# Side-chain replacements in a minibinder against a polyketide cyclase

The starting design is a 66-residue minibinder that lays two helices against a polyketide cyclase from Gammaproteobacteria.

Target sequence: MSTPYKEQRSTLIYVPKTSTISTSVDVKATPDQAWEVVGNFAGFDKFVDGLERIEMTGEGIRAVRKKFFADGHLVLEQLNSYDEQKHIMSWSLLFTNMDINNLWSSMRVEALPDGQARVYWDIAGEPANEDTLQPDFEDFIATFAAAALNNAKGLIEQAA

Starting binder sequence: SALELTPELESFVEQNVRRMRRRGITEVSEEVVSELLEIAVIFLGVEDTEEVREALKERLQEYLDR

This is the structural model for those sequences.
């Protein structure tokens, strides 16, 4: 489904100029096979540990996912961009009760020379708690993303 | 009031007040209220009415002024 592009509202939605965290995993599968798993904005519960359920509102650009974690945390995120052909999407945090004030992510898949794929999850953000140091926050986020990508690798390769 | 104060709503207001302060915003605009109301309807189950919109704007401004 194609929707007309509109400029992002210039309100409180966080969209950084650069990411500060990058995690990746190589998968023994094609870019399309990888994208079928990691490019599903509504389907992260399949590879993110502790994520029990996702409720979607809307579809396409500006769709919002509400993620319910087993520990009681809630996360709302808006899809900012999606390109099926280039295998890239990005999204921003709208609300959470985790120690995160702002968070932005992109997921992308690159083709490797042998026809296999590399999945990147690039992230930028900041903690909500003034006492949380930025490096500790980034280590927490990177560890979370790396674990999720490792799970996604398993799913992608099983389905390949 | 038209806006029930749940822990989640209070957290939502506080988070967005923090974001406004970091950007140097001192007055809650209609544009900000509109975007935040959209989120609150999705997350908090509040009604999308003018009464709720005005209550949200007032609460955000009140917290921002503290």
């Amino acid at each position: 489904m194609s929707t007309p592009y509109k400029e992002q509202r210039s309100t409180l939605i966080y969209v950084p100029k650069t990411s500060t965290i990058s995690t990746s995993v190589d998968v023994k599968a094609t870019p399309d096979q990888a994208w079928e798993v990691v490019g599903n904005f509504a389907g992260f519960d399949k590879f993110v540990d502790g994520l029990e359920r996702i409720e979607m509102t809307g579809e396409g650009i500006r769709a919002v996912r509400k993620k319910f974690f087993a520990d009681g945390h809630l996360v709302l995120e808006q899809l900012n961009s999606y390109d099926e052909q280039k295998h890239i999407m990005s999204w921003s945090l709208l609300f959470t009760n985790m120690d995160i004030n702002n968070l932005w992510s992109s997921m992308r898949v690159e083709a490797l020379p042998d026809g296999q794929a590399r999945v990147y999850w690039d992230i930028a953000g900041e903690p909500a708690n003034e006492d949380t140091l930025q490096p500790d926050f980034e280590d927490f986020i990177a560890t979370f993303a790396a674990a999720a990508l490792n799970n996604a690798k398993g799913l992608i390769e099983q389905a390949a | 009031s038209a806006l029930e104060l749940t822990p989640e709503l209070e957290s939502f207001v506080e988070q967005n007040v923090r974001r406004m302060r970091r950007r140097g915003i001192t007055e809650v605009s209609e544009e900000v209220v509109s975007e935040l109301l959209e989120i609150a309807v999705i997350f908090l189950g509040v009604e999308d009415t003018e009464e709720v919109r005005e209550a949200l704007k007032e609460r955000l401004q009140e917290y921002l002024d503290r």

Every structure and every effect on binding described here is a plausible computed estimate, not a measurement. Target residues are always labelled as such, and all others belong to the binder.

On helix 1, Ser11, Phe12 and Gln15 gather around target Phe95, a strand residue, while Asn16, Arg19, Met20 and Arg23 surround target Leu12, in a loop. Gln15, Arg19 and Arg23 also hydrogen-bond to the target backbone, and Arg22 pairs with target Glu126. On helix 2, Glu35 and Glu38 form salt bridges with target Arg9, and Phe43 rests on target Leu76.

Each variant is built on and compared with the reference, meaning the best design so far.

## p.Ser11Thr + p.Phe43Ile

The prediction for p.Ser11Thr + p.Phe43Ile is level with the starting design, which remains the reference. Thr11 loses serine's contact with target Phe95. Ile43 keeps target Leu76 and reaches target Phe95, but the backbone hydrogen bond to target Lys66 goes, as do some hydrogen bonds from Gln15 and Arg19. The new packing may offset these losses.

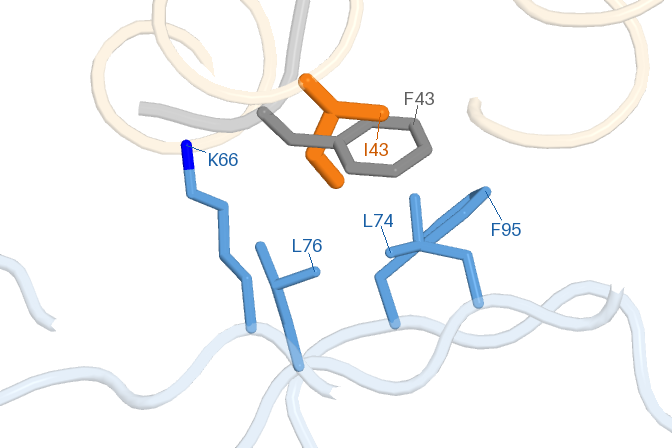
The p.Phe43Ile site, with the old side chain in gray, the new one in orange, and target Lys66, Leu74, Leu76 and Phe95 in blue. These views use one predicted model apiece and draw its polar contacts as dashes; the discussion ignores those that don't recur across predictions.

## p.Met20Ile

The replacement p.Met20Ile is predicted to diminish binding and is set aside. Met20 lies against target Leu12, whereas the isoleucine variant cannot be placed reliably. Both side chains are hydrophobic, so shape may matter: flexible methionine could fit where a chain branching near the backbone cannot.

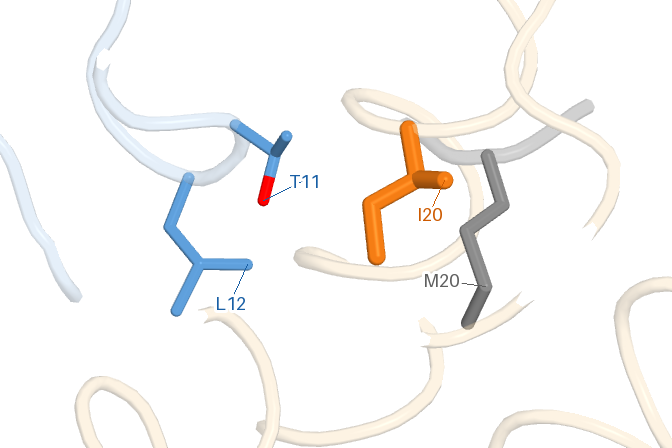
The p.Met20Ile site with target Thr11 and Leu12.

## p.Ile39Phe + p.Phe43Val

With p.Ile39Phe + p.Phe43Val, predicted binding hardly changes, and the reference stands. On helix 2, Ile39 only grazes the target, while the larger Phe39 reaches target Leu12, Ile13 and Leu94. Val43 meets target Leu76, Leu94 and Phe95 but lacks the bond to target Lys66, and Gln15 loses its bonds to target Ile100 and Asn101. Extra hydrophobic contact seems to come at the expense of hydrogen bonding.

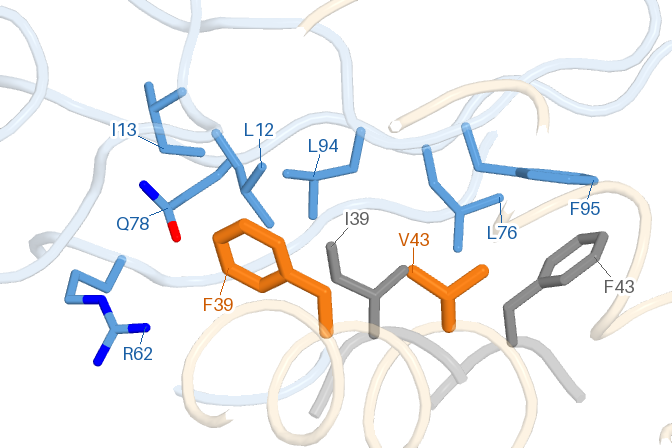
The p.Ile39Phe + p.Phe43Val sites with target Leu12, Ile13, Leu76, Leu94 and Phe95.

## p.Phe12Ser

The predicted effect of p.Phe12Ser is negative, so Phe12 stays. Its ring sits against target Phe95, and with serine the model finds no dependable arrangement. A small polar side chain probably cannot replace the surface buried between two aromatic rings.

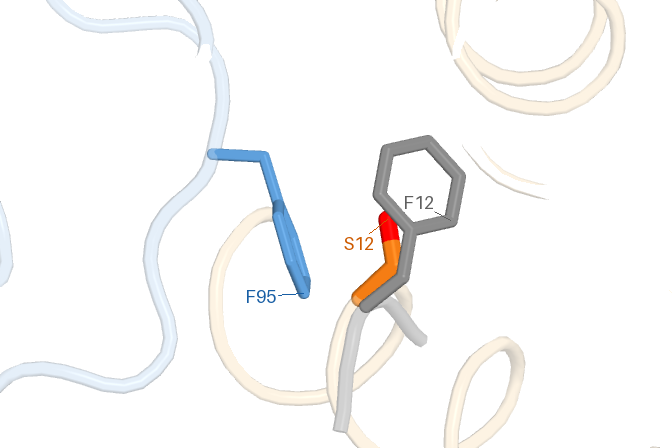
The p.Phe12Ser site beside target Phe95.

## p.Arg19Trp + p.Met20His

The variant p.Arg19Trp + p.Met20His comes out behind in the prediction and is dropped. Both original residues touch target Leu12, and Arg19 also bonds to target Asn102 and the backbone of target Leu94 and Asn101. The variant's placement is uncertain. Tryptophan cannot reproduce arginine's spread of hydrogen-bond donors, and histidine is more polar than methionine, so either could be responsible.

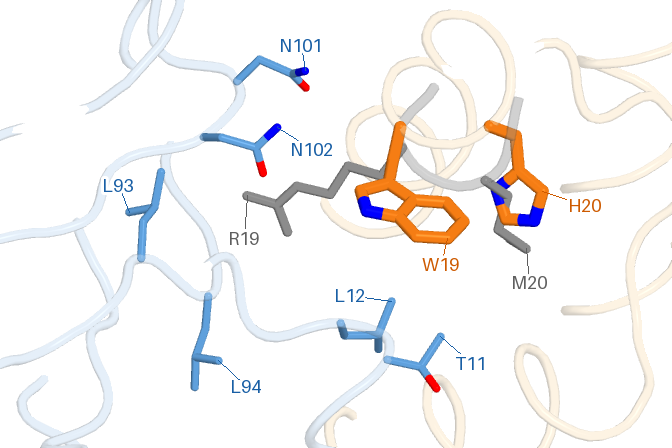
The p.Arg19Trp + p.Met20His sites with target Leu12, Leu94, Asn101 and Asn102.

## p.Glu31Thr + p.Glu38Arg

Together, p.Glu31Thr + p.Glu38Arg are predicted to stabilize the complex greatly, and this variant becomes the reference. On helix 2, position 31 shifts its contact from target Thr11 to target Ser10. Position 38 gives up its salt bridge with target Arg9 and instead hydrogen-bonds to target Gln78 and the backbone of target Arg62.

This brings two positive side chains close, but Glu35 now pairs with target Arg62, which may ease the repulsion. Val32 also gains contact with target Leu12. This variant alone cannot divide the credit between the replacements.

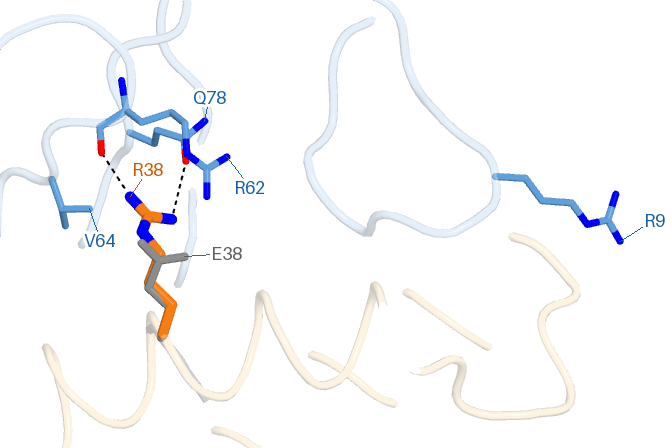
The p.Glu38Arg site with target Arg9, Arg62, Val64 and Gln78.

## p.Ile42Val

In the prediction, p.Ile42Val comes out far behind, so Ile42 is retained. On helix 2, isoleucine nestles against target Thr57 and Val64 while its backbone bonds to target Lys66. Valine keeps the packing partners but loses that bond, and some helix 1 contacts disappear too. Isoleucine's extra carbon may help seat the binder, although the contacts only partly explain so large an effect.

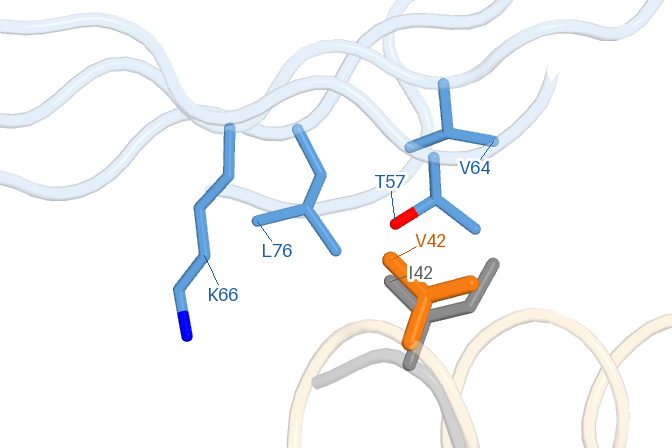
The p.Ile42Val site with target Thr57, Val64 and Lys66.

## p.Glu35Leu + p.Ile39Met

The pair p.Glu35Leu + p.Ile39Met is predicted to diminish binding sharply and is not kept. In the reference, Glu35 pairs with target Arg62 and Ile39 touches target Leu94. The variant yields no trustworthy structure. Leucine may leave Arg38 and target Arg62 without a balancing charge, though Met39 could also contribute.

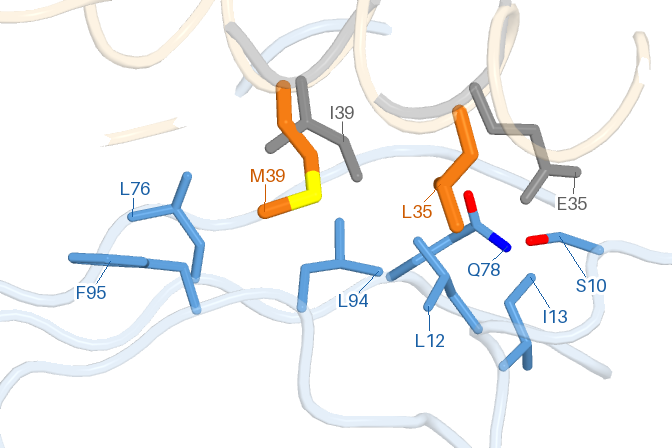
The p.Glu35Leu + p.Ile39Met sites with target Leu12, Leu76, Gln78 and Leu94.

## p.Glu35Asn + p.Ile42Trp

For p.Glu35Asn + p.Ile42Trp, the predicted effect is strongly negative, leaving the reference in place. The new contacts are too uncertain to read. Neutral asparagine cannot keep the salt bridge to target Arg62, and tryptophan may be too bulky for isoleucine's place on target Thr57 and Val64. Either change could account for the result.

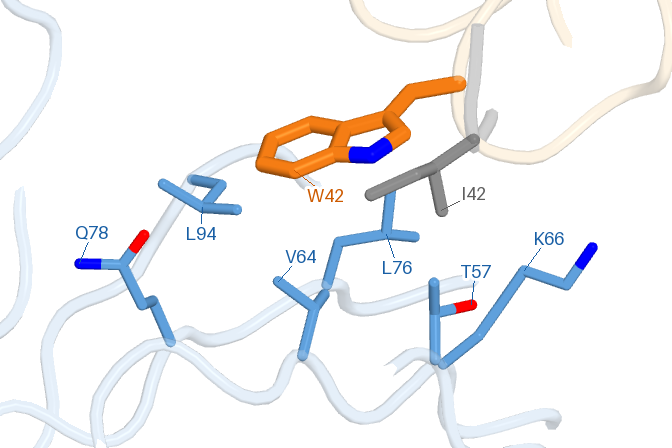
The p.Ile42Trp site with target Thr57, Val64, Lys66 and Leu76.

## p.Gln15Tyr

The replacement p.Gln15Tyr is predicted to boost binding and is carried forward. Like glutamine, tyrosine touches target Phe95 and bonds to the backbone of target Ile100 and Asn101, but it packs against target Thr96 instead of bonding to it. Nearby, Arg19 rearranges its backbone bonds and Arg22 reaches target Ala128. The ring plausibly covers this surface more fully than an amide.

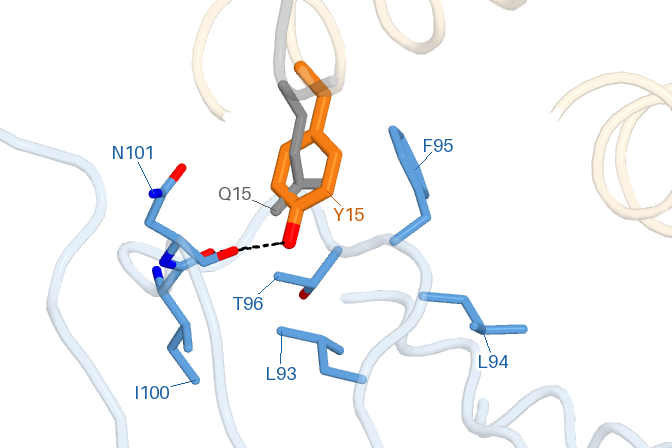
The p.Gln15Tyr site with target Phe95, Thr96, Ile100 and Asn101.

## p.Asn16Tyr + p.Ile25Ser

Combining p.Asn16Tyr + p.Ile25Ser is predicted to destabilize the complex, and neither is adopted. Asn16 has only glancing contacts in this reference, whereas Tyr16 leans on target Leu12 and bonds to the backbone of target Leu94. Loop position 25 stays marginal to the interface. Meanwhile Arg19 stops packing against target Leu12, and Glu35 leaves target Thr11. Tyrosine may crowd its neighbours, or serine may loosen the binder's own loop.

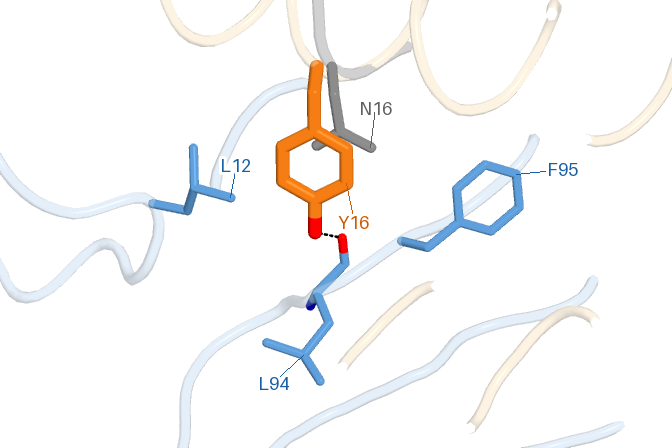
The p.Asn16Tyr site with target Leu12, Leu94 and Phe95.

## p.Arg18Phe + p.Arg23Trp

The prediction puts p.Arg18Phe + p.Arg23Trp behind, so both arginines stay. Phe18 still touches target Ala128 but merely packs against target Asn101, where arginine made a hydrogen bond. Trp23 trades a bond to the backbone of target Thr11 for contact with target Arg9, Leu12, Tyr14 and Asn102. Arg19 and Arg22 also lose contacts. Aromatic bulk apparently fails to repay the lost polar interactions along this part of helix 1.

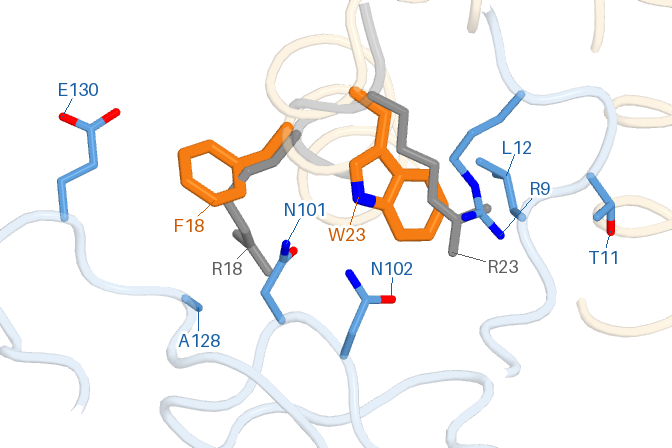
The p.Arg18Phe + p.Arg23Trp sites with target Arg9, Thr11, Leu12, Asn101 and Ala128.

## p.Arg38Glu

Restoring glutamate through p.Arg38Glu has a negative predicted effect, and Arg38 remains. Glu38 forms a salt bridge with target Arg62, which looks attractive on charge alone. However, it cannot donate arginine's hydrogen bonds to that residue's backbone and to target Gln78. This single replacement shows that the prediction favors Arg38 in its own right, probably because those bonds outweigh the repulsion.

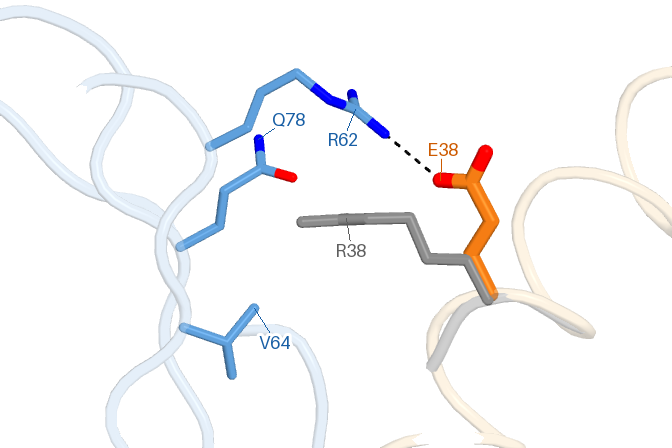
The p.Arg38Glu site with target Arg62, Val64 and Gln78.

## p.Met20Glu

The variant p.Met20Glu is predicted to destabilize the complex and is discarded. Glutamate hydrogen-bonds to target Ser10 but abandons methionine's packing on target Leu12. Arg19 and Val32 lose their packing there too, although Glu35 gains some. As with isoleucine, the likely lesson is that this leucine is best covered by a long, flexible, nonpolar side chain.

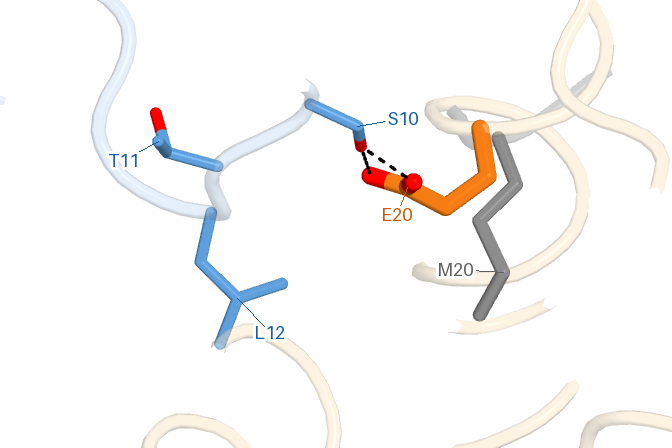
The p.Met20Glu site with target Ser10, Thr11 and Leu12.

## p.Tyr15Phe + p.Phe43Tyr

The variant p.Tyr15Phe + p.Phe43Tyr comes out ahead in the prediction and takes over as the reference. Without its hydroxyl, residue 15 loses the bonds to target Ile100 and Asn101 and lies along target Leu93, Leu94 and Phe95. Arg19 gains a bond to the backbone of target Leu93. Tyr43 keeps phenylalanine's contacts with target Leu74, Leu76 and Phe95. The contact changes suggest better hydrophobic packing at position 15, but neither replacement is tested alone.

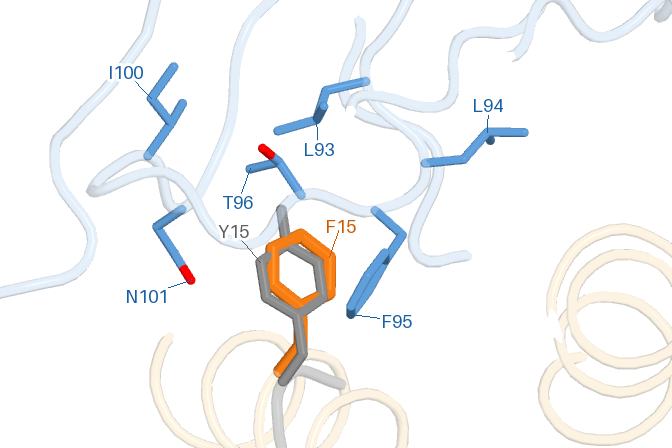
The p.Tyr15Phe site with target Leu93, Leu94, Phe95, Ile100 and Asn101.

## p.Arg18Lys + p.Gly24Asn

The predicted effect of p.Arg18Lys + p.Gly24Asn is roughly neutral, so the reference holds. Lysine preserves the packing on target Asn101 and Ala128, moving the hydrogen bond from the former to the backbone of the latter. Loop position 24 makes no lasting contact with either residue in place. Another long, positive side chain seems acceptable at position 18.

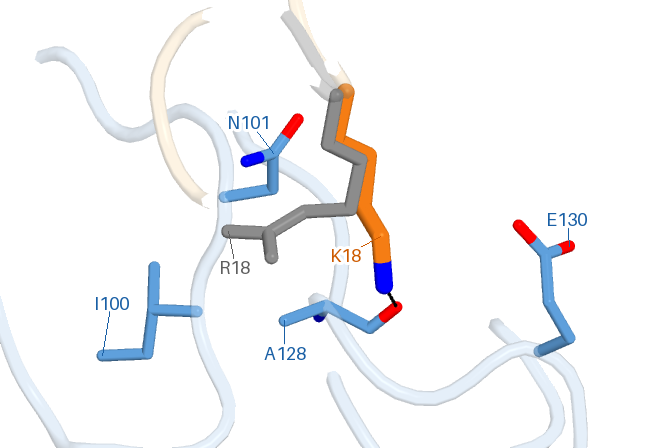
The p.Arg18Lys site with target Asn101, Ala128 and Glu130.

## p.Ser11Thr

On its own, p.Ser11Thr leaves predicted binding essentially unchanged and is not carried forward. Serine only brushes target Phe95 in this reference, while threonine, with its added methyl group, settles against it. That contact is presumably too small to matter.

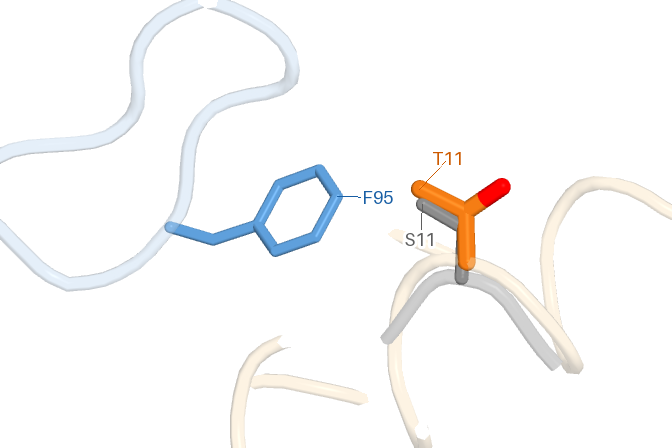
The p.Ser11Thr site beside target Phe95.

## p.Ile42Asp

The replacement p.Ile42Asp is predicted to destabilize the complex severely, and the reference is unchanged. Aspartate keeps none of isoleucine's contacts with target Thr57, Val64 and Lys66. Tyr43 takes them over but leaves target Leu74 and Phe95, and Arg38 loses its bond to the backbone of target Arg62. Burying a charge on this largely nonpolar patch is probably costly enough to shift helix 2.

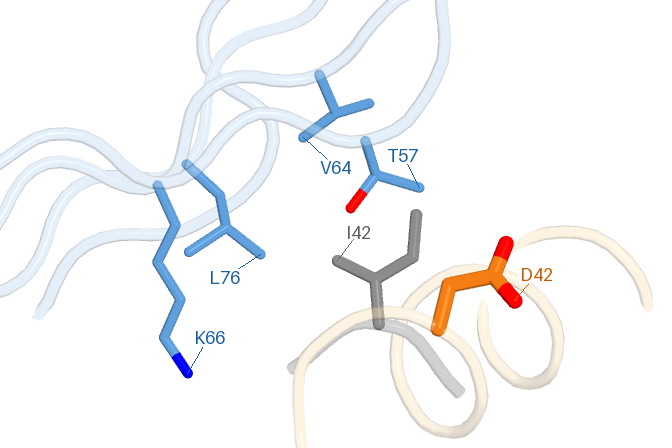
The p.Ile42Asp site with target Thr57, Val64, Lys66 and Leu76.

## The resulting design

The best design of the series carries p.Gln15Phe + p.Glu31Thr + p.Glu38Arg + p.Phe43Tyr. It comes out far ahead of the start in the prediction, and its interface is modelled with confidence.

Final binder sequence: SALELTPELESFVEFNVRRMRRRGITEVSETVVSELLRIAVIYLGVEDTEEVREALKERLQEYLDR

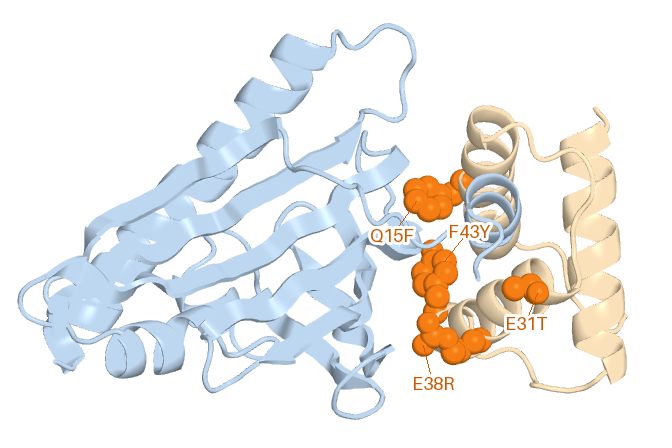
The whole final complex, with the target in pale blue, the binder in pale orange and the side chains that differ from the start as orange spheres.

## What this target wants from a binder

On helix 1, the predictions favor aromatic rings at positions 12 and 15 against target Phe95 and its strand, and methionine at position 20 against target Leu12. Arg19 and Arg23 supply hydrogen bonds to the target backbone, Arg22 pairs with target Glu126, and position 18 appears to accept arginine or lysine.

On helix 2, they favor isoleucine at position 42 on target Thr57 and Val64, and arginine at position 38, bonding to target Gln78 and the backbone of target Arg62. Glutamate at position 35 probably balances those charges, though it is only replaced alongside other residues. Position 43 appears to tolerate several side chains that can pack on target Leu76.

The predictions argue against a small polar residue at position 12, a branched or acidic one at position 20, and a shorter or charged one at position 42. They also disfavor the variants that swap helix 1 arginines for aromatics or remove the charge at position 35. An added contact or salt bridge is best judged by what it displaces elsewhere in the modelled interface.